The binder covers a patch of strand, helix and loop where acidic side chains mix with hydrophobic ones. This surface belongs to YukD, a type VII secretion system (Wss) protein from Lewinellaceae, possibly just one domain of it. All structures and binding outcomes here are computed, not measured.

Target: MSDFLNIVVRVMPGGEQLDVELPRFSTGQEILEGLLSENVAPRQTQQGEPLFYELISKTGNVRIEDHKTLHDLGIHDGETILLVPDLVAGSRIDR

Starting nanobody: QVQLVESGGGSVQAGGSLRLSCAASGYTSSIEAMGWFRQAPGKEREGVAALLIKYGIKYYADSVKGRFTVSLDNAKNTVYLQMNSLKPEDTALYYCAAGRNADGIRSDPSYVDYWGQGTQVTVSA

A model of the two together, with the target as the first chain:
């Protein structure tokens, strides 16, 4: 069993796809921080309001929680994960 | 200051494999990302693969997905590029790249702080 999963990250709403390997035992928070550190998605609206993101398993249609690993959630090799903006102005969505 | 030394380039037949190595020396604790770019004659330098050291996330260009794997041996400060199922289109000069931060190293050479000298890969039909 590999320590890495081959994942396609789809950046929403534009649909850009990133071919990545993600560590199986990284948490949702670590993956999100790592992806955003590469500036794969804007962190502000055109009006300057903050944008926050969440990760969603496309196959399971389930949120990848900050403290859960890909292993905990049963994410399999070759899966697509969506990087989806939280469009609620001025606050993060409930975790 | 960081110095990068590549090795492992050469000539192979299409369908073959090569493994490139890039040994980092100097102030390597400052490096947050490492990766590989390539440049074919008459083309712009393009990103091939990158690894974010803190997060373990690896990025790949569409053209090499499923064929190339980047990895890091922390004990040796050495990044590798395993290239399988090589095609003539992979013929290029391959450069090791390192950055003091993660921004853009997967695709934008302007974010690279340190370059290797390059190692030639030639894939014949």
């Amino acid at each position: 069993m590999s320590d890495f999963l081959n994942i396609v990250v789809r950046v929403m709403p534009g649909g850009e796809q990133l071919d990545v390997e993600l560590p199986r035992f990284s948490t949702g928070q670590e993956i999100l921080e790592g992806l955003l550190s590469e500036n794969v998605a804007p962190r502000q609206t055109q009006q300057g309001e903050p944008l926050f993101y969440e990760l969603i398993s496309k196959t399971g249609n389930v949120r990848i929680e900050d403290h859960k690993t890909l292993h905990d959630l049963g994410i399999h090799d070759g899966e697509t994960i969506l990087l989806v903006p939280d469009l609620v102005a001025g606050s993060r969505i409930d975790r | 200051q960081v110095q990068l030394v590549e090795s492992g380039g050469g000539s192979v037949q299409a369908g073959g494999s090569l493994r490139l190595s890039c040994a980092a020396s100097g102030y390597t604790s400052s490096i947050e990302a490492m990766g590989w770019f390539r440049q074919a004659p008459g083309k712009e330098r393009e990103g091939v693969a990158a690894l974010l050291i803190k997060y373990g996330i690896k990025y790949y260009a569409d053209s090499v997905k499923g064929r190339f794997t980047v990895s890091l041996d922390n004990a040796k400060n050495t990044v590798y590029l395993q290239m399988n199922s090589l095609k003539p289109e992979d013929t290029a000069l391959y450069y090791c790249a390192a950055g003091r931060n993660a921004d853009g190293i997967r695709s934008d050479p302007s974010y690279v702080d340190y370059w290797g000298q390059g190692t030639q890969v030639t894939v014949s039909a």

Numbering runs sequentially along each chain, without an antibody scheme. Each trial changes the template, the best binder so far, and residues are the binder's unless marked as the target's.

Initially, CDR2 packs against the target's helix and strand, K58 and Y60 hydrogen bond to that strand through their backbones, and CDR3 gathers around target E38.

Trial 1. Does I105L+R106L, in CDR3, make the binder stick better?

Prediction: No, binding is much worse. In the template, the I105 backbone hydrogen bonds to target E38, and R106 forms a salt bridge with it. Leucine cannot supply that charge, but the model places this variant too uncertainly to read new contacts.

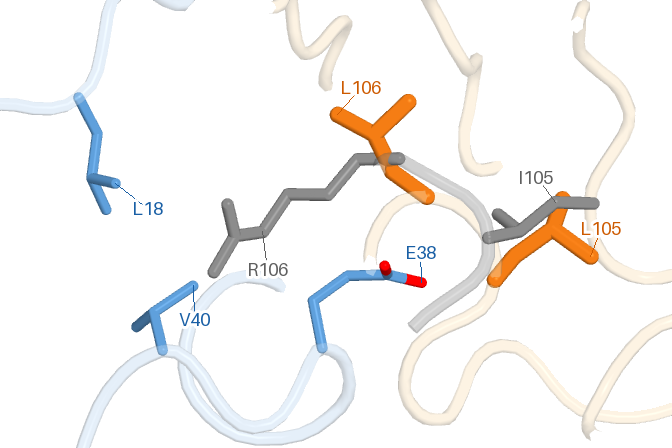
I105L+R106L near target L18, E38 and V40, with old side chains gray, new ones orange and target residues blue. The close-ups each come from a single predicted structure, whose polar contacts are dashed; the text counts only contacts that most of the models share.

Trial 2. What does G56R+A102T do to binding?

Prediction: Binding strengthens. Both original residues only graze the target. Now R56 in CDR2 rests against target F4, while T102 in CDR3 packs against target S37 and hydrogen bonds to its side chain and backbone. Either could explain the gain, and both enter the template.

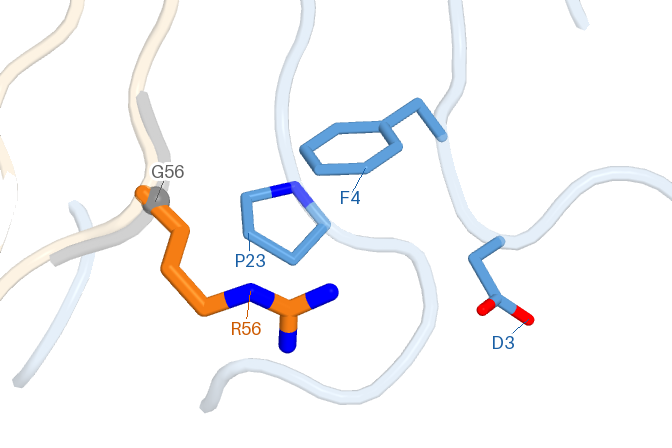
G56R near target D3, F4 and P23.

Trial 3. How does Y55F+R106L change affinity?

Prediction: It probably lowers it sharply. F55 in CDR2 keeps tyrosine's packing against target E33 and G34. L106 gives up the salt bridge, backbone hydrogen bond and packing with target E38, and Y59 leaves target L35. Losing arginine is the likelier cause, though it is not isolated here.

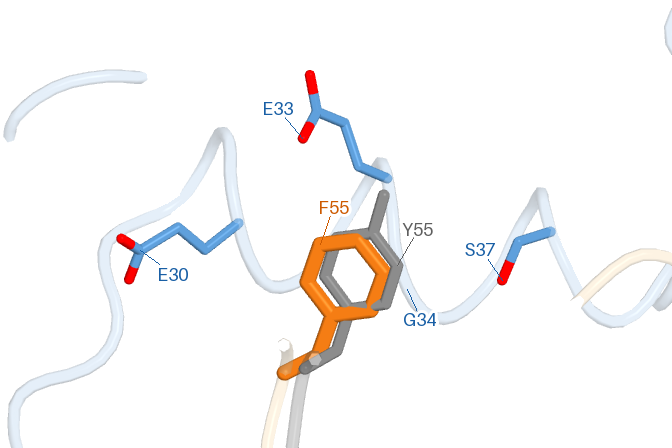
Y55F near target E30, E33, G34 and S37.

Trial 4. True or false: D103A, in CDR3, favors binding.

Prediction: True. Alanine gives up a hydrogen bond to target N39 and makes little contact itself, but G104 gains a backbone-to-backbone hydrogen bond with target E38, and I57 packs against target I31. Removing a negative charge near that glutamate may let the loop settle closer. D103A joins the template.

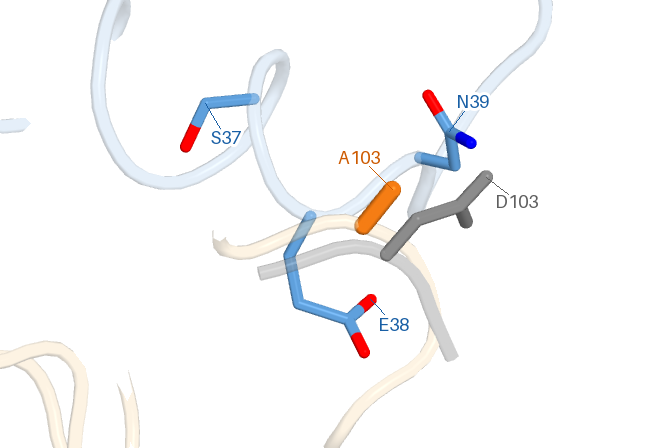
D103A near target S37, E38 and N39.

Trial 5. Does L52Q+I57V, in CDR2, improve binding?

Prediction: No, it makes binding far worse. Q52 trades leucine's packing on target E38 for hydrogen bonds to target G34 and S37. The shorter V57 reaches target V20 but loses target I31 and L35. The new polar contacts apparently cannot repay the lost hydrophobic fit.

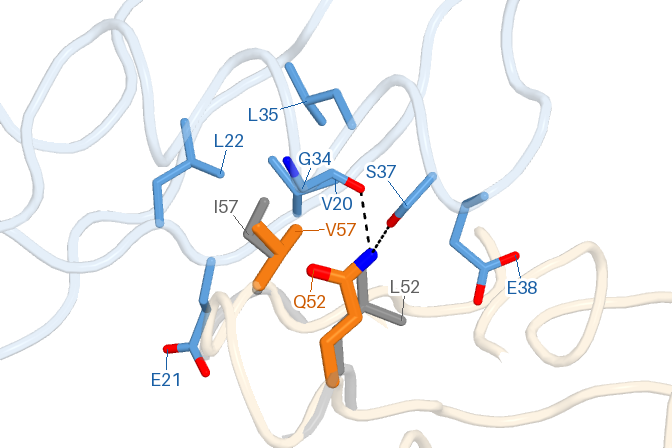
L52Q+I57V near target V20, L22, G34, L35, S37 and E38.

Trial 6. What follows for binding from R56G+T102I?

Prediction: Binding weakens. Glycine surrenders R56's packing on target F4 and the salt bridge it makes with target D3 in this template. I102 packs against target S37 and E38 but lacks the hydroxyl for threonine's hydrogen bonds. Either loss could be responsible.

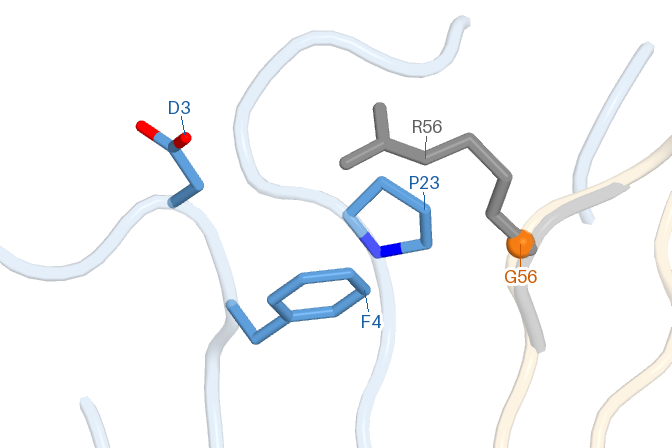
R56G near target D3, F4 and P23.

Trial 7. How does affinity respond to Y55L+I105F?

Prediction: It probably falls steeply. L55 still meets target E33 and G34, adding target E30, and F105 keeps the backbone hydrogen bond to target E38. The losses lie elsewhere: I57, Y59 and T102 stop packing against target L35, V40 and S37 respectively, suggesting a shifted fit.

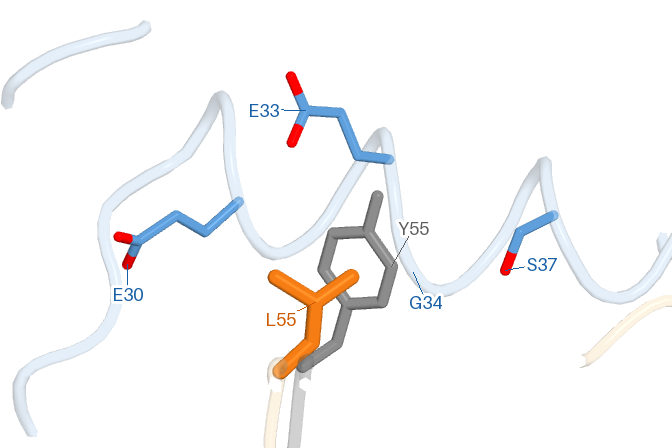
Y55L near target E30, E33, G34 and S37.

Trial 8. True or false: I105V favors binding.

Prediction: False; it strongly disfavors it. V105 loses the backbone hydrogen bond to target E38 and holds no lasting contact. Its neighbors find new contacts with that glutamate, while T102 loosens from target S37. Since isoleucine binds through its backbone, its side chain may serve to shape the loop.

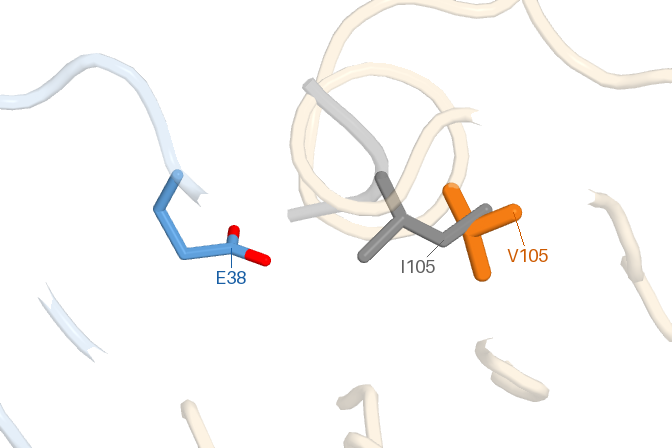
I105V near target E38.

Trial 9. Does L52M+T102K help the binder stick?

Prediction: No, binding is much worse. M52 keeps leucine's contact with target E38 but loses target G34. K102 touches target S37 without threonine's hydrogen bonds. These longer, flexible side chains may suit such close contacts poorly.

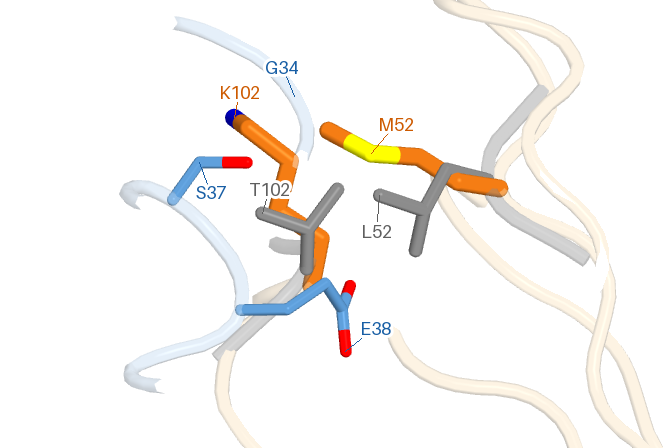
L52M+T102K near target G34, S37 and E38.

Trial 10. What effect does Y59W+I105L have on binding?

Prediction: Binding becomes weaker. Y59 in CDR2 spans target V20, L35, E38 and V40, whereas tryptophan retains only the first, perhaps being too bulky for the site. L105 loses its backbone hydrogen bond to target E38, and G104 and R106 each lose one too.

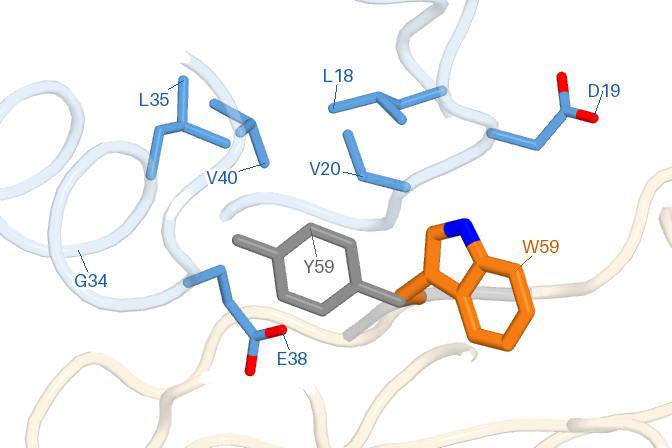
Y59W near target V20, L35, E38 and V40.

Trial 11. How does Y59N+I105S alter affinity?

Prediction: It probably lowers it. Both new side chains hydrogen bond to target E38, but tyrosine's packing disappears, along with the backbone bonds from G104 and R106 to that glutamate. Small polar groups seem a poor exchange for a ring covering hydrophobic surface.

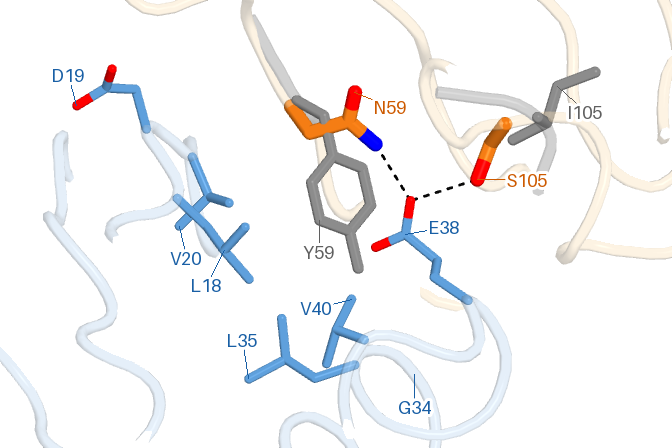
Y59N+I105S near target V20, L35, E38 and V40.

Trial 12. True or false: R106E favors binding.

Prediction: False; it heavily disfavors it. Arginine's salt bridge, packing and backbone bond with target E38 give way to two negative charges side by side. Repulsion plausibly unsettles the wider interface, since R56 also loses its salt bridge with target D3.

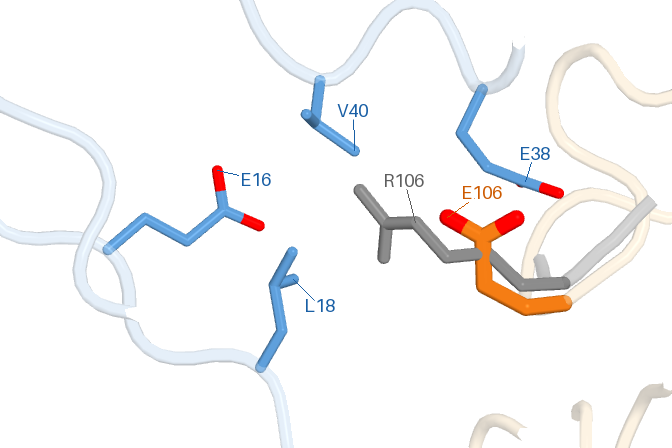
R106E near target E16, L18, E38 and V40.

Trial 13. Does S107R, in CDR3, make binding any better?

Prediction: No, binding stays roughly where it was. Serine has no stable contact, and arginine adds a salt bridge with target E16. An exposed ion pair may earn little in competition with water. The template keeps serine.

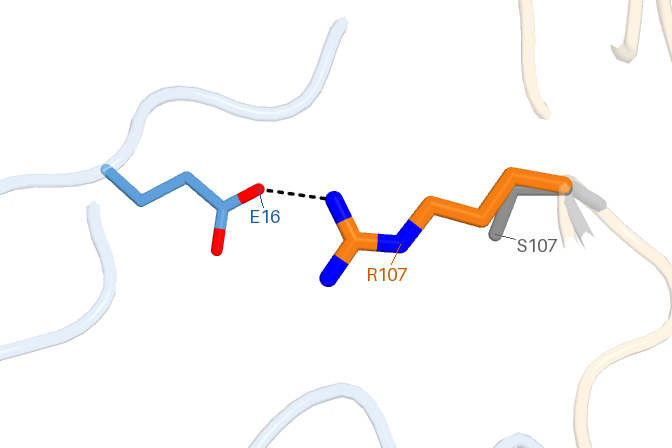
S107R near target E16.

Trial 14. What does L52E+Y59K+G104R mean for binding?

Prediction: Binding becomes much weaker. E52 puts a negative charge beside target E38, K59 abandons tyrosine's packing, and Y60 loses its backbone bond to target D19. R104 adds a hydrogen bond to the backbone of target N39, apparently too little to compensate.

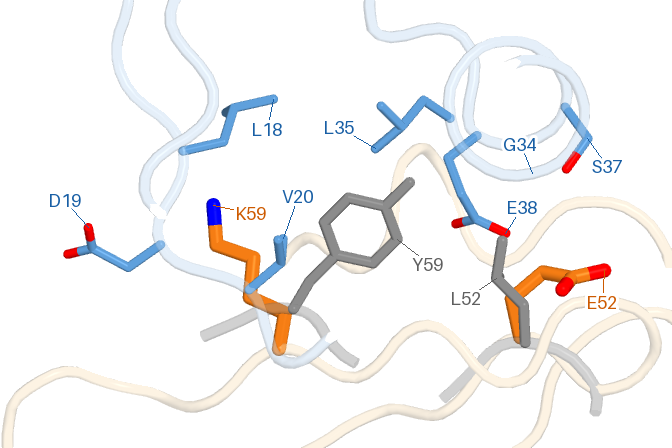
L52E+Y59K near target V20, G34, L35 and E38.

Trial 15. How does Y55L alone change affinity?

Prediction: It probably lowers it greatly. Leucine keeps target E33 but swaps target G34 for E30, and the same three neighboring contacts vanish as in trial 7. This change therefore suffices for a large loss. A flat ring over the target's helix may steady the whole pose.

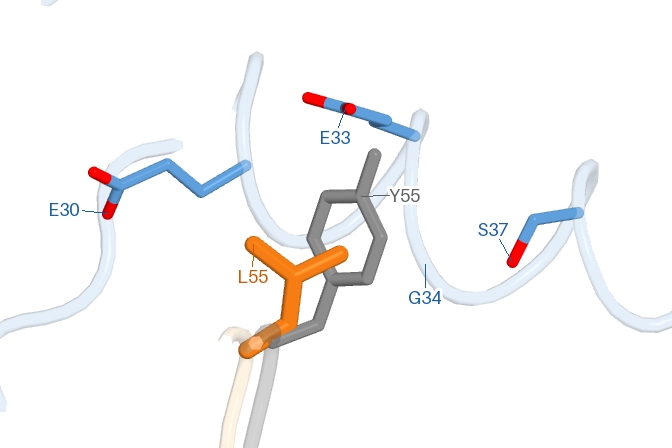
Y55L near target E30, E33, G34 and S37.

Trial 16. True or false: R106W favors binding.

Prediction: False; it disfavors it. Tryptophan preserves the packing and backbone bond with target E38 and adds target L18, but cannot form the salt bridge. The loss is milder than with R106E, suggesting that bulk replaces only part of what arginine offers.

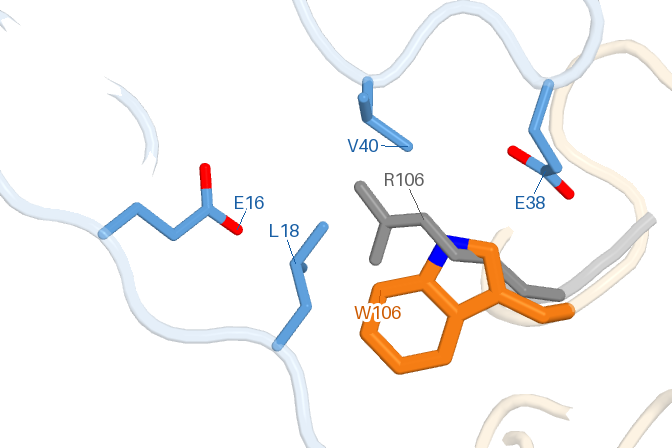
R106W near target E16, L18, E38 and V40.

Trial 17. Does K54E+Y59F+G104N make the binder hold better?

Prediction: Yes, binding improves. Position 54 in CDR2 stays clear of the target either way. F59 retains all of tyrosine's packing, so the hydroxyl appears dispensable. N104 keeps glycine's backbone bonds to target E38 and adds a hydrogen bond to target N39. No change can be credited alone, and all three enter the template.

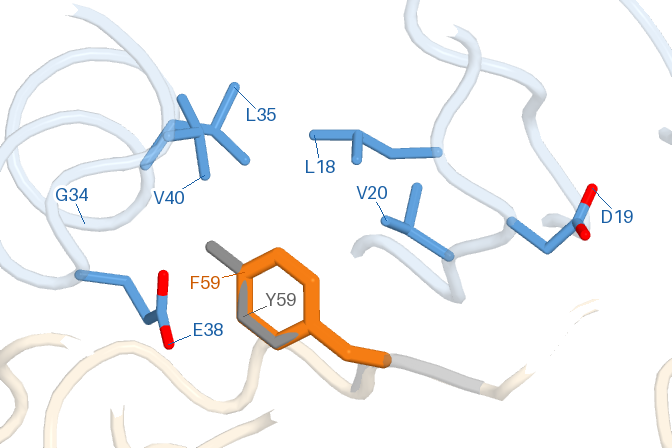
Y59F near target V20, L35, E38 and V40.

Trial 18. What consequence does R56N+I57F+T102R have for binding?

Prediction: Binding weakens greatly. N56 still touches target F4 but loses the salt bridge with target D3. F57 spreads toward target P23, S26 and E30 while leaving target L35, and R102 loses threonine's bond to the backbone of target S37. K58's salt bridge with target E21 also breaks, so the larger residues may displace the binder.

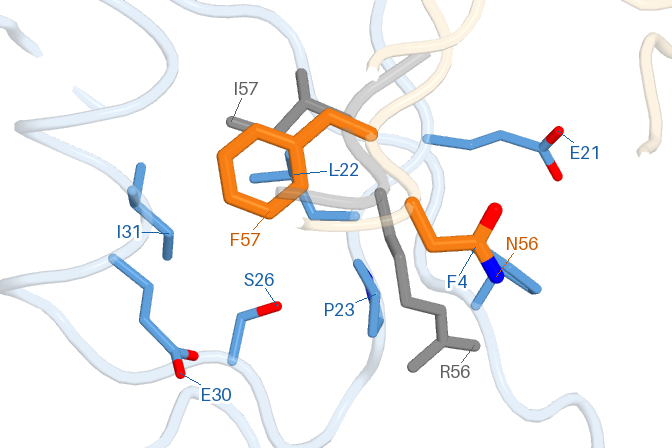
R56N+I57F near target F4, L22, P23, S26, E30 and I31.

Trial 19. How does L52Y+K58T+N104T affect affinity?

Prediction: It probably lowers it severely. The changes replace L52 against the target's helix, K58 with its salt bridge to target E21, and N104 beside target N39. No reliable binding arrangement emerges, so contacts cannot show which matters most.

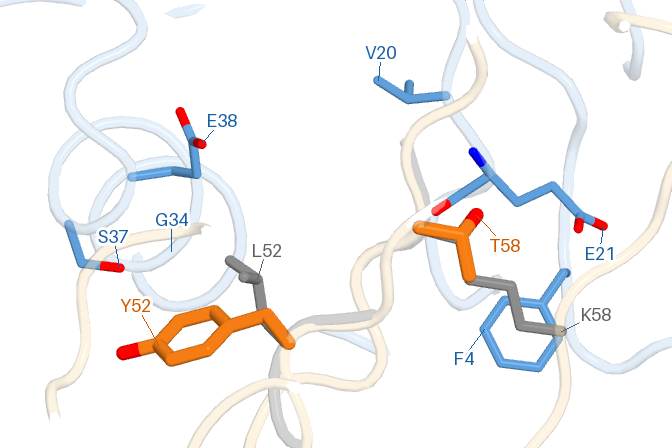
L52Y+K58T laid onto the template's pose, near target F4, E21, G34 and E38.

The best design comes from trial 17 and carries K54E+G56R+Y59F+A102T+D103A+G104N. It is predicted to bind far better than the start, with a confidently modelled interface.

Final nanobody: QVQLVESGGGSVQAGGSLRLSCAASGYTSSIEAMGWFRQAPGKEREGVAALLIEYRIKFYADSVKGRFTVSLDNAKNTVYLQMNSLKPEDTALYYCAAGRNTANIRSDPSYVDYWGQGTQVTVSA

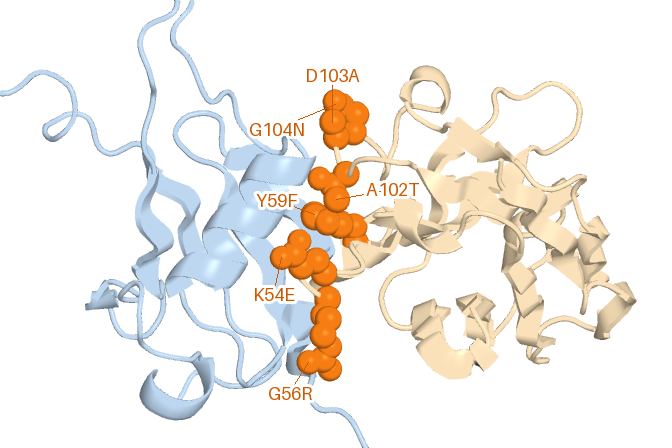
The final complex, target pale blue and binder pale orange, with side chains that differ from the start as orange spheres.

The predictions favor a binder that surrounds target E38 with backbone hydrogen bonds from positions 104 to 106, supported by isoleucine at 105 and arginine at 106, which finally pairs with target E16 too. Nearby, they favor alanine over aspartate at 103 and, as parts of combined changes, threonine at 102 for target S37 and asparagine at 104 for target N39.

Against the target's helix and hydrophobic patch, the preferred set is L52, Y55, I57 and a single aromatic ring at 59. R56 pairs with target D3, while K58, Y60 and K65 hold the target's strand at D19 and E21, though none of these four is tested alone.

The predictions argue against negative charge near target E38, leucine at 55, replacing I105 or R106, and trading fitted hydrophobic packing for extra polar contacts.